# Designing an antibody against an I78-family inhibitor protein

## The starting design

The target was a peptidase inhibitor I78 family protein from Halomonadaceae, possibly shown as a single domain. The binder was an antibody Fv: one heavy-chain and one light-chain variable domain. The structures and the judgments of binding below were all computed from predictions, and nothing was measured in a laboratory. Residues are numbered sequentially along each chain as shown.

Target: MPDSNPPHEPAPKPPQVDESEDACGARHVQDRIGRDYDEALGESIQRESGAATLRVIRPGHAYTMEYRGDRINVHIDEGDTITDIGCG

Starting design: VH: DVQLQQSGAELVRPGASVKLSCKASGYYVTGRYMHWVKQTPVHGLEWIGAILIVKGKTAYSQKFKGKATKTADKSSSTAYMELRSLTSEDSAVYYCTIISYYLGQRVYWGQGTLVTVSS VL: DIVMTQSPKSMSMSVGERVTLSCKASENIGENLSWYQQKPEQSPKLLIYGASNRATGVPDRFTGSGSATDFTLTLSSVQAEDLADYYCGQIIGHPYTFGAGTKLELK

The predicted pose of the binder on its target:
């Protein structure tokens, strides 16, 4: 019996931004929000965004919070669902 | 930009239930957790829990598990929180909030809903 | 739960004075500390995230510092519009927790 779940919600459109405010290219990968994170998806996010580095932000872990405009942060919940993607 | 519009003030009797709403609008609101925060003069700000509207996933502070139930309507981008078995300890301002990391960290707050439980 | 302890509970200041507010976490939270401002009958507003990053639109007289367990919010020269309640909070562990706040009043 096929899984007849409703269609995946269309990827949201990012707001219009100056490229200097989105130096990590997060606007290009916002359609990944809602998907389950794995290393292959992370590599795709980094490649398609053009970010110099990628950091996964996991709940309950302490991270340095210095801002790096060329680093893309992929925020996940406890179940590895991507909940936000941004520079920093 | 993200805006959060909360339902109006509630005056309720002890023992009743109330269902609060928070309608989100703006960029990508259903893919982020919507958090609920209680504020009283005695306890300050207290996190109640959160819901991820797109998947219906919830988290609760242990203190509030038996008090608060969170639901959502994805099509209207609206989160709901039902408070049951109300007592005077539930009189508070209740906020919904969304944290965004897309362009630096931003926190969006609803305007707050005052709940008054009158004896 | 991670307990956030703020001091002082309140202070009265004159315009132009330098103010330092303290927030201590009961366990190491790295730099994952936020400061919020709340004026009467308004929602809280993010001032500082990541211990030291000013949120959009926050004047540079607000400076956050600290790491691990000890954090400070400094106003270099208090203005009348800065009179508010100030809260610290952490969002790295569940439950998210906040300090009890510091009330800043004009003398």
């Amino acid at each position: 019996m096929p899984d007849s779940n409703p269609p995946h919600e269309p990827a949201p459109k990012p707001p219009q931004v100056d490229e200097s405010e989105d130096a990590c290219g997060a606007r290009h990968v916002q359609d990944r929000i809602g998907r389950d994170y794995d290393e292959a998806l992370g590599e795709s996010i980094q490649r398609e965004s053009g970010a110099a580095t990628l950091r996964v932000i996991r709940p309950g872990h302490a991270y340095t919070m210095e801002y790096r405009g060329d680093r893309i942060n992929v925020h996940i919940d406890e179940g590895d669902t991507i909940t936000d993607i941004g520079c920093g | 930009d993200v805006q959060l519009q909360q339902s109006g003030a509630e005056l309720v009797r002890p023992g009743a239930s109330v269902k609060l709403s928070c309608k989100a609008s703006g960029y990508y609101v259903t893919g982020r957790y919507m958090h609920w925060v209680k504020q009283t003069p005695v306890h300050g700000l207290e996190w109640i829990g959160a819901i991820l509207i797109v998947k219906g996933k919830t988290a609760y502070s242990q203190k509030f598990k038996g008090k608060a139930t969170k639901t959502a309507d994805k099509s209207s981008s609206t989160a709901y929180m039902e408070l049951r078995s109300l007592t005077s300890e539930d009189s508070a301002v209740y906020y919904c909030t969304i944290i965004s990391y897309y362009l630096g960290q931003r926190v969006y707050w609803g305007q707050g809903t005052l709940v008054t439980v009158s004896s | 739960d991670i307990v956030m302890t703020q001091s002082p509970k309140s202070m009265s200041m004159s315009v132009g004075e330098r103010v330092t507010l303290s927030c201590k976490a009961s366990e190491n939270i790295g730099e994952n500390l936020s400061w919020y401002q709340q004026k009467p009958e308004q929602s809280p507003k993010l001032l500082i995230y990541g211990a030291s990053n000013r949120a959009t639109g926050v004047p540079d007289r607000f400076t956050g510092s600290g790491s691990a367990t000890d954090f400070t919010l400094t106003l270099s020269s208090v203005q009348a519009e800065d009179l508010a309640d100030y809260y610290c909070g952490q969002i790295i562990g569940h439950p998210y927790t906040f300090g009890a706040g510091t009330k800043l009043e004009l003398k």

In the predicted complex, the heavy chain did most of the work. In its first binding loop, CDR-H1, Y27 and Y28 lay over a proline-rich stretch of the target (P12 to P15) and its Q30, while R32 formed a salt bridge with the target's D84. In CDR-H2, K55 and K57 paired with the target's acidic D36 and D77. In CDR-H3, Y101 rested against the target's H75 and D84, and Y102 covered its P15, A26, R27 and Q30. The light chain touched a separate loop of the target, G60 to M65, through E31, N32, N53 and I92.

Each variant below was built on the reference, meaning the best design up to that point. Try to guess each outcome from the mutations before reading on.

## 1. Heavy-chain G31R/Y102K with light-chain G30N/N32Q

This variant carried two mutations in each chain, and it underperformed the starting design in silico by a wide margin. The reference stayed as it was. Heavy-chain Y102 had spread an aromatic ring over the target's P15, A26, R27 and Q30, and light-chain N32 had rested on its M65. Heavy-chain G31 and light-chain G30 had contributed little. The new side chains could not be placed reliably, so their contacts cannot be read. One plausible problem is that K102 put a positive charge where an aromatic ring had sat beside the target's R27, but four mutations came together and none can be blamed alone.

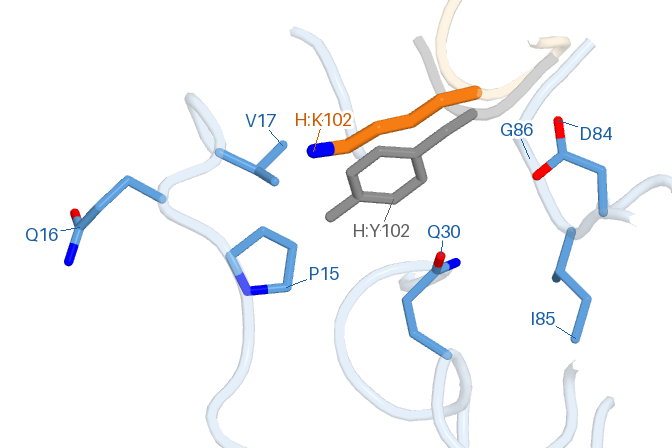
Close-up of heavy-chain Y102K, old side chain gray and new one orange, with the target's P15, Q16, V17, Q30, D84, I85 and G86 in blue. Here and below, any dashes link polar atoms that lie close in one sampled model; the text goes by what most predictions agree on, which may be fewer bonds.

## 2. Heavy-chain K57R

This single mutation in CDR-H2 was predicted to boost binding clearly, and it became the new reference. K57 had made a salt bridge with the target's D77 and an H-bond to its T81. R57 kept both and also packed against D77. Arginine's larger charged group probably suits this acidic spot better than lysine's. The gain came despite small losses elsewhere: heavy-chain K55 gave up its H-bond to T81, and light-chain I92 its packing on G60 and A62.

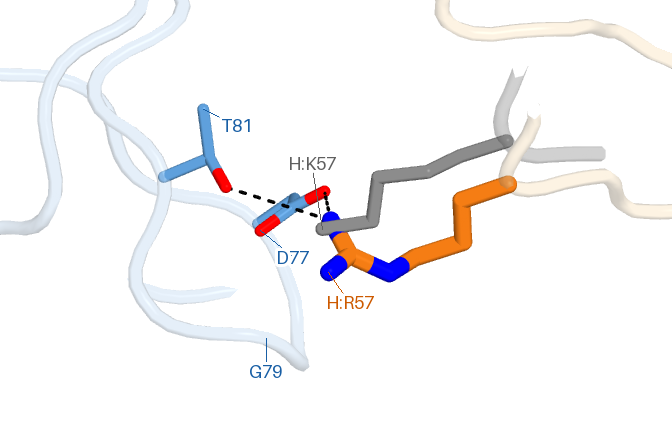
Close-up of heavy-chain K57R with the target's D77, G79 and T81.

## 3. Heavy-chain Y101W

Swapping one aromatic residue for a larger one in CDR-H3 left predicted binding about level with the reference, which was retained. Y101 had packed on the target's H75 and D84, with its backbone H-bonded to D84. W101 kept all of this and reached the target's M65 as well. Light-chain E31 and N53 also gained H-bonds to the backbone of M65. The contact list improved but the prediction did not, and the contacts do not show why.

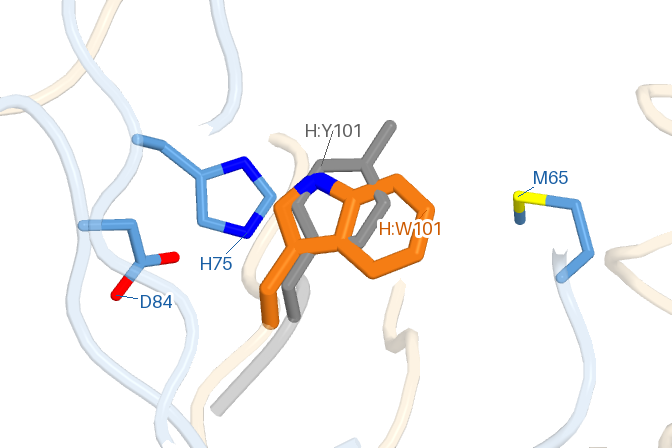
Close-up of heavy-chain Y101W with the target's M65, H75 and D84.

## 4. Heavy-chain Y28F

Removing one hydroxyl from CDR-H1 produced no real change in silico, so the reference stood. Y28 had H-bonded to the backbone of the target's P12 and packed on P12, Q30, D31 and I33. F28 lost the H-bond and the contact with P12 but still lay on the other three. The hydroxyl therefore seems to have added little here.

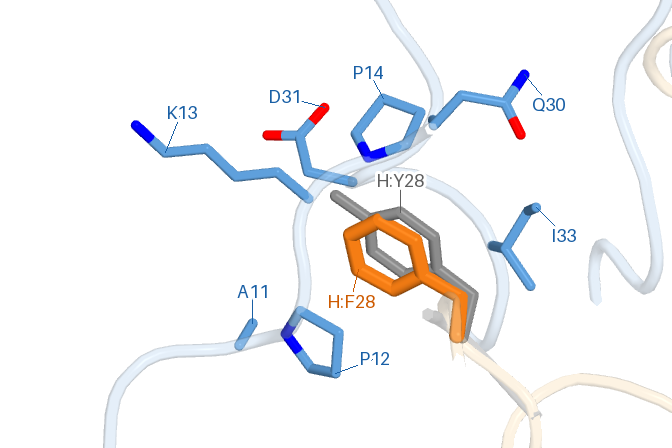
Close-up of heavy-chain Y28F with the target's A11, P12, K13, P14, Q30, D31 and I33.

## 5. Heavy-chain G31A/Y33H/L52F with light-chain E31K

With three heavy-chain mutations and one in the light chain, this variant was predicted to diminish binding, and it was not carried forward. In CDR-H1, A31 gained packing on the target's I33, while H33 kept Y33's packing on D77 and T83 but lost its H-bond to D77. In CDR-H2, F52 touched T83 as well as T81, which L52 had already met. Light-chain K31 still packed on M65, as E31 had. Most contacts survived or grew, so they do not explain the drop, and the four mutations cannot be separated.

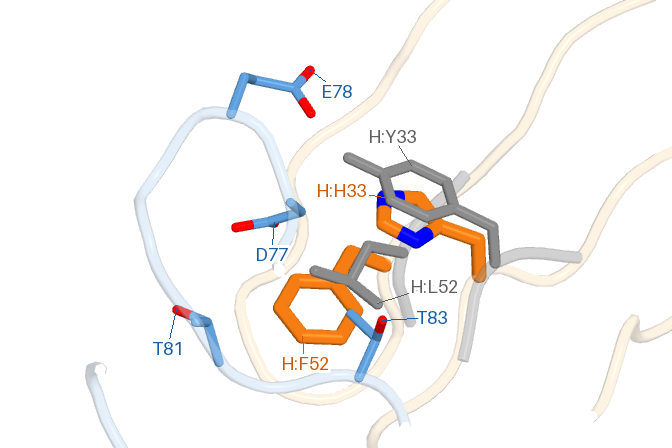
Close-up of heavy-chain L52F and Y33H with the target's D77, E78, T81 and T83.

## 6. Heavy-chain G31I/S100L

Here two small residues were replaced by bulky greasy ones, and the variant underperformed the reference in silico. The reference was kept. I31 packed on the target's I33, which G31 had only grazed. In CDR-H3, S100 had H-bonded to the target's D84, and L100 merely brushed it. Meanwhile heavy-chain R32 and K55 gained H-bonds to T83 and T81, and Y28 lost its packing on D31. With gains and losses mixed, the contacts do not settle which change did the harm.

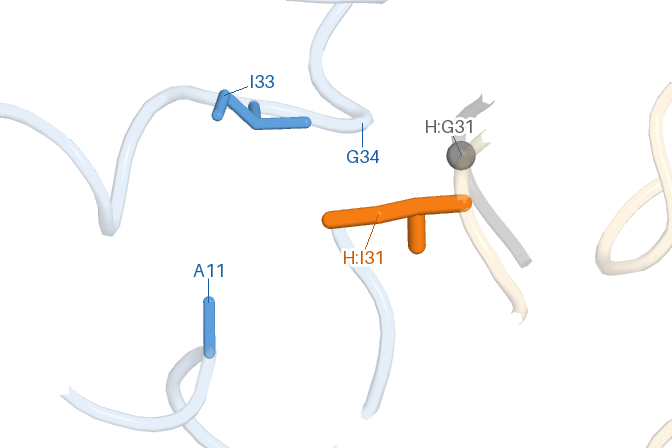
Close-up of heavy-chain G31I with the target's A11, I33 and G34.

## 7. Heavy-chain Y28F/S100F/Y101F/Y102F

Four phenylalanines went into the heavy chain at once, and the result roughly matched the reference, which remained in place. F28 again lost the H-bond to P12's backbone, and F100 lost the serine's H-bond to D84. F101 kept the packing on H75 and D84 and the backbone H-bond. F102 still covered the target's A26, R27 and Q30, touched P15 and V17, and gained a backbone-to-backbone H-bond with C87. The likely lesson is that the aromatic rings at 101 and 102 mattered more than their hydroxyls.

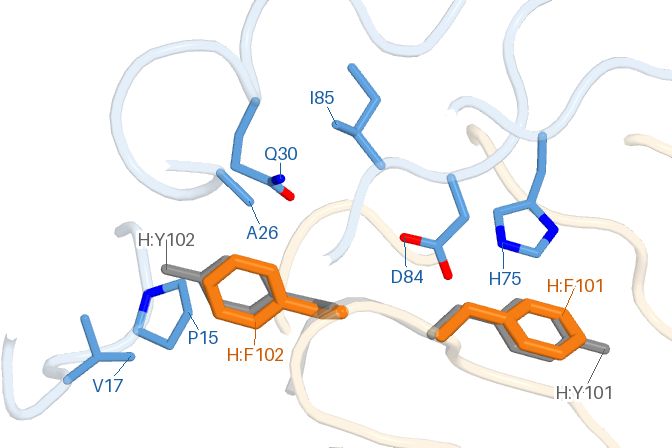
Close-up of heavy-chain Y102F and Y101F with the target's P15, V17, A26, Q30, H75, D84 and I85.

## 8. Heavy-chain Y28F/V54A with light-chain E31D/N32A

Split evenly between the chains, these four mutations were predicted to diminish binding, and the reference did not change. F28 behaved much as before, and position 54 in CDR-H2 had no steady target contact with either residue. In CDR-L1, D31 still packed on the target's M65, but A32 scarcely reached it, whereas N32 had packed there. Alanine's small size may have weakened this edge of the interface, though the set does not isolate it. Heavy-chain Y102 also lost its packing on R27.

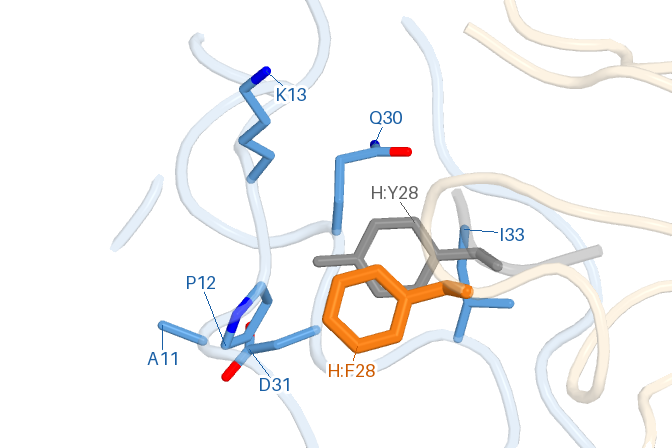
Close-up of heavy-chain Y28F with the target's A11, P12, K13, Q30, D31 and I33.

## 9. Heavy-chain S100H with light-chain E31Q

This pair underperformed in silico, and the reference was retained. H100 lost the serine's H-bond to the target's D84. Light-chain E31 had packed on M65, and Q31 made only slight contact. Since E31 sat close to the target's E66, removing its negative charge might have been expected to help, yet the pair still fell short. The contacts do not say which mutation cost more.

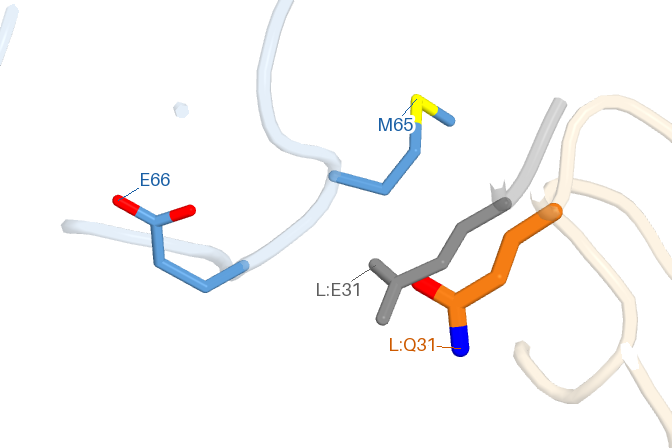
Close-up of light-chain E31Q with the target's M65 and E66.

## 10. Heavy-chain R57S/S100Y

One mutation in CDR-H2 and one in CDR-H3 gave a variant predicted to diminish binding greatly, so the reference held. R57 had packed on and salt-bridged the target's D77 and H-bonded to T81. S57 made no steady contact at all. Y100 only grazed D84, where S100 had H-bonded. A short, uncharged serine cannot replace arginine's salt bridge, which is the likeliest cause, although S100Y came along with it.

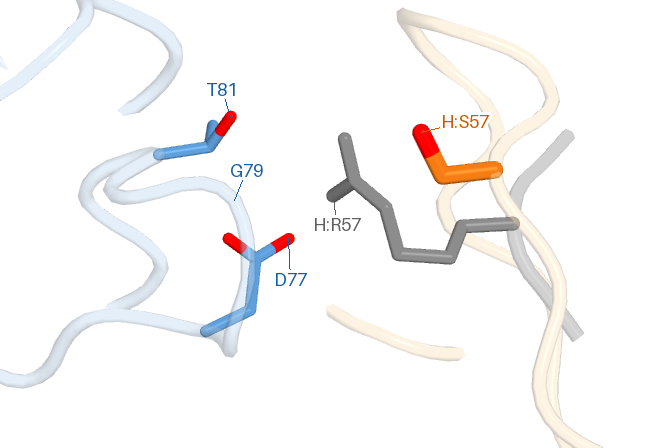
Close-up of heavy-chain R57S with the target's D77, G79 and T81.

## 11. Heavy-chain Y28G with light-chain N32Q

Deleting a whole side chain from CDR-H1 while lengthening one in CDR-L1 left the variant about even with the reference, which was kept. G28 lost nearly everything Y28 had held and only grazed the target's I33. Light-chain Q32 kept N32's packing on M65 and added an H-bond to the backbone of Y63. The longer amide may have offset the lost tyrosine, or the tyrosine may have mattered little. This pair cannot tell us which.

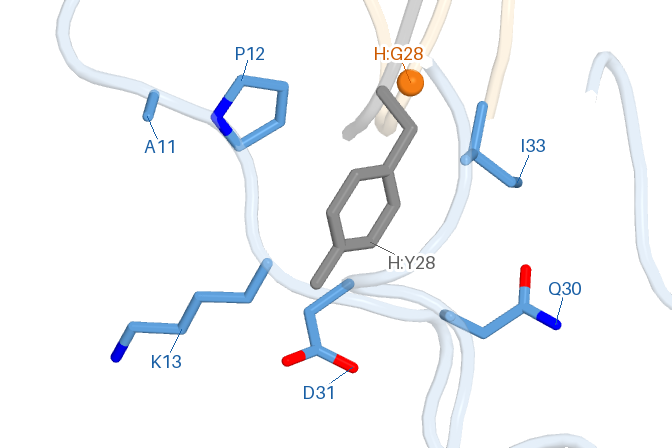
Close-up of heavy-chain Y28G with the target's A11, P12, K13, Q30, D31 and I33.

## 12. Heavy-chain R57H/I99H

Two histidines entered the heavy chain, and the variant was predicted to diminish binding. It was set aside. H57 kept an H-bond to the target's D77 but lost the salt bridge, the packing and the H-bond to T81. Position 99 in CDR-H3 only skimmed D84 before and after. Histidine is smaller than arginine and less reliably charged, which probably made it a weaker partner for D77.

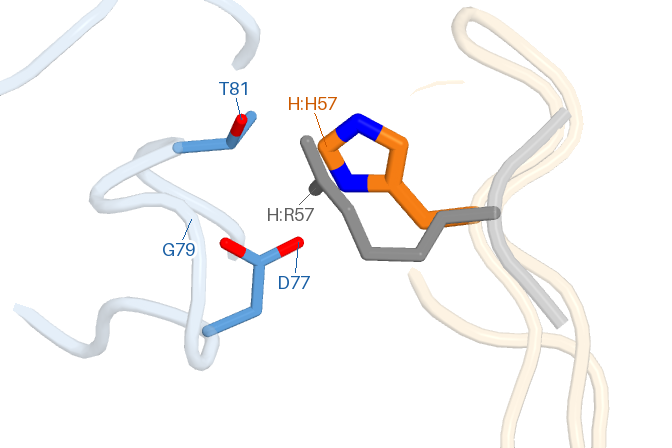
Close-up of heavy-chain R57H with the target's D77, G79 and T81.

## 13. Heavy-chain S100N/Y101W with light-chain N32Q/H94W

This four-part variant clearly outperformed the reference in silico and replaced it. W101 kept the tyrosine's contacts and added the target's M65. Light-chain Q32 H-bonded to the backbones of H61 and Y63 and packed on A62, Y63 and M65, where N32 had met M65 alone. N100 gave up the serine's H-bond to D84, and light-chain position 94 touched nothing steadily either way. Heavy-chain Y27, K55 and Y102 gained H-bonds to Q30, T81 and D22. Glutamine's longer polar side chain is a plausible contributor, but the credit belongs to the set.

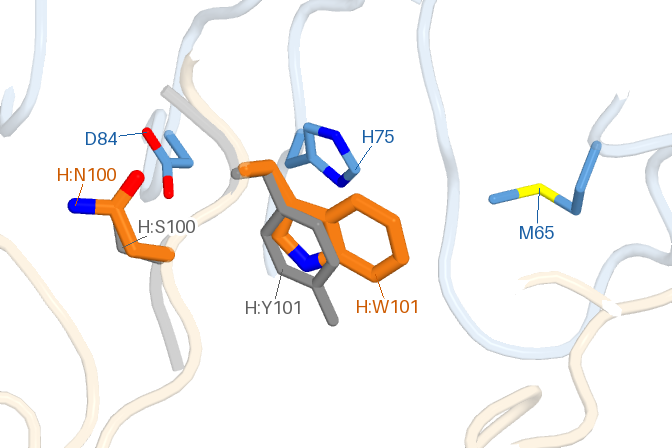
Close-up of heavy-chain Y101W and S100N with the target's M65, H75 and D84.

## 14. Heavy-chain Y33T/Q105M

A smaller residue in CDR-H1 and a greasier one in CDR-H3 were together predicted to boost binding clearly, and this variant became the reference. Y33 had packed on the target's D77 and T83 and H-bonded to D77, while T33 barely met T83. Position 105 had no steady contact before or after. Elsewhere, heavy-chain D1, V2 and Y28 picked up packing on Q16, P15 and P10, while Y27 lost its H-bond to Q30 and G104 its backbone H-bond with C87. The direct contacts do not explain the gain.

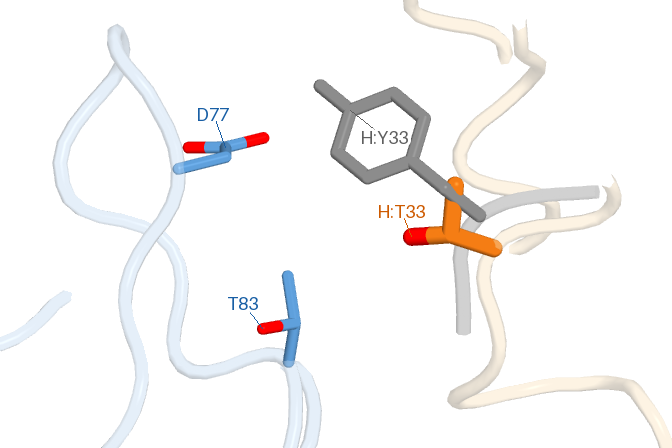
Close-up of heavy-chain Y33T with the target's D77 and T83.

## 15. Heavy-chain Y102N/G104N

Both asparagines went into CDR-H3, and the variant underperformed in silico by a wide margin, leaving the reference unchanged. Y102 had packed on the target's P14, V17, D22, A26, R27 and Q30, with H-bonds to D22 and C87. N102 only grazed Q30, D84 and I85. N104 made no steady contact, and G104 had made little. Asparagine is too small, and lacks the aromatic ring, to cover what tyrosine had covered, which probably accounts for much of the loss.

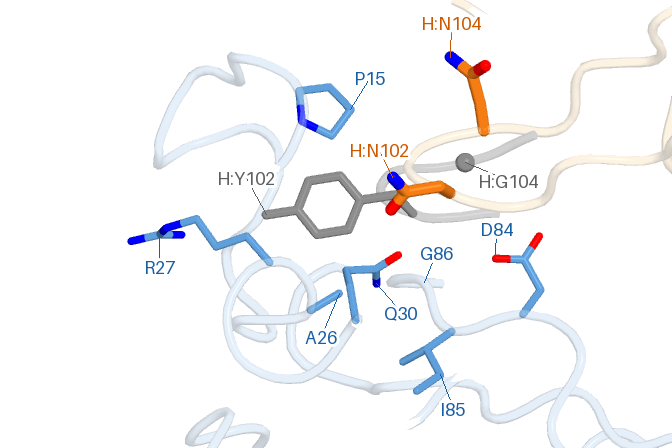
Close-up of heavy-chain Y102N and G104N with the target's P15, A26, R27, Q30, D84, I85 and G86.

## The best design

The best design was the variant from section 14. It differed from the start by heavy-chain Y33T, K57R, S100N, Y101W and Q105M and light-chain N32Q and H94W, and it was predicted to bind far better than the starting design.

Best design: VH: DVQLQQSGAELVRPGASVKLSCKASGYYVTGRTMHWVKQTPVHGLEWIGAILIVKGRTAYSQKFKGKATKTADKSSSTAYMELRSLTSEDSAVYYCTIINWYLGMRVYWGQGTLVTVSS VL: DIVMTQSPKSMSMSVGERVTLSCKASENIGEQLSWYQQKPEQSPKLLIYGASNRATGVPDRFTGSGSATDFTLTLSSVQAEDLADYYCGQIIGWPYTFGAGTKLELK

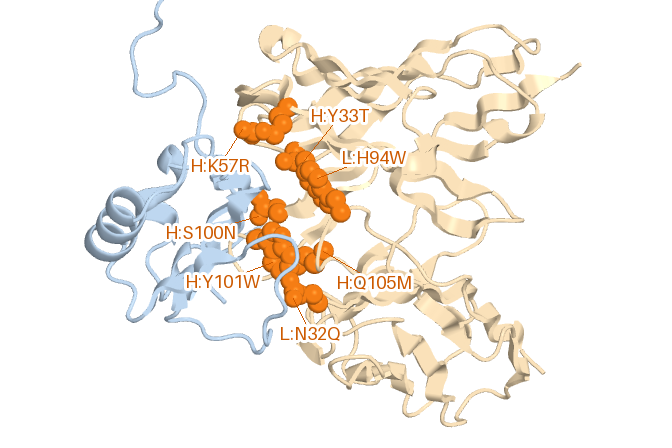
The whole complex of the best design, target pale blue and binder pale orange, with the side chains that differ from the start as orange spheres.

## What this target wants from a binder

The predictions favored arginine at heavy-chain 57, facing the target's D77 and T81. Lysine served less well, and the variants with histidine or serine there fell behind. Heavy-chain R32 and K55, never varied, also paired with acidic residues, D84 and D36, so positive charge suits this face.

Heavy-chain 102 favored a large aromatic residue over the target's P14, V17, A26, R27 and Q30. Phenylalanine was tolerated, while both sets that placed lysine or asparagine there fell far behind. Position 101 accepted tyrosine, tryptophan or phenylalanine beside H75 and D84. Tryptophan was neutral alone and part of a successful set.

On the light chain, glutamine at 32 gained polar contacts with the H61 to M65 loop, but its results depended on its companions. Alanine there lost contact, in a set that did worse.

Some positions were forgiving or remain unresolved. Heavy-chain 28 tolerated the loss of its hydroxyl, and 33 did not need an aromatic residue. Heavy-chain 100 gave mixed results, so its H-bond to D84 does not look essential. Every set that changed heavy-chain G31 or light-chain E31 did worse, which makes keeping both the cautious choice, though neither was tested alone.

Above all, the predictions advise against shrinking the side chain at 102 or removing the positive charge at 57. They also warn against counting contacts: several variants gained contacts without any predicted gain in binding.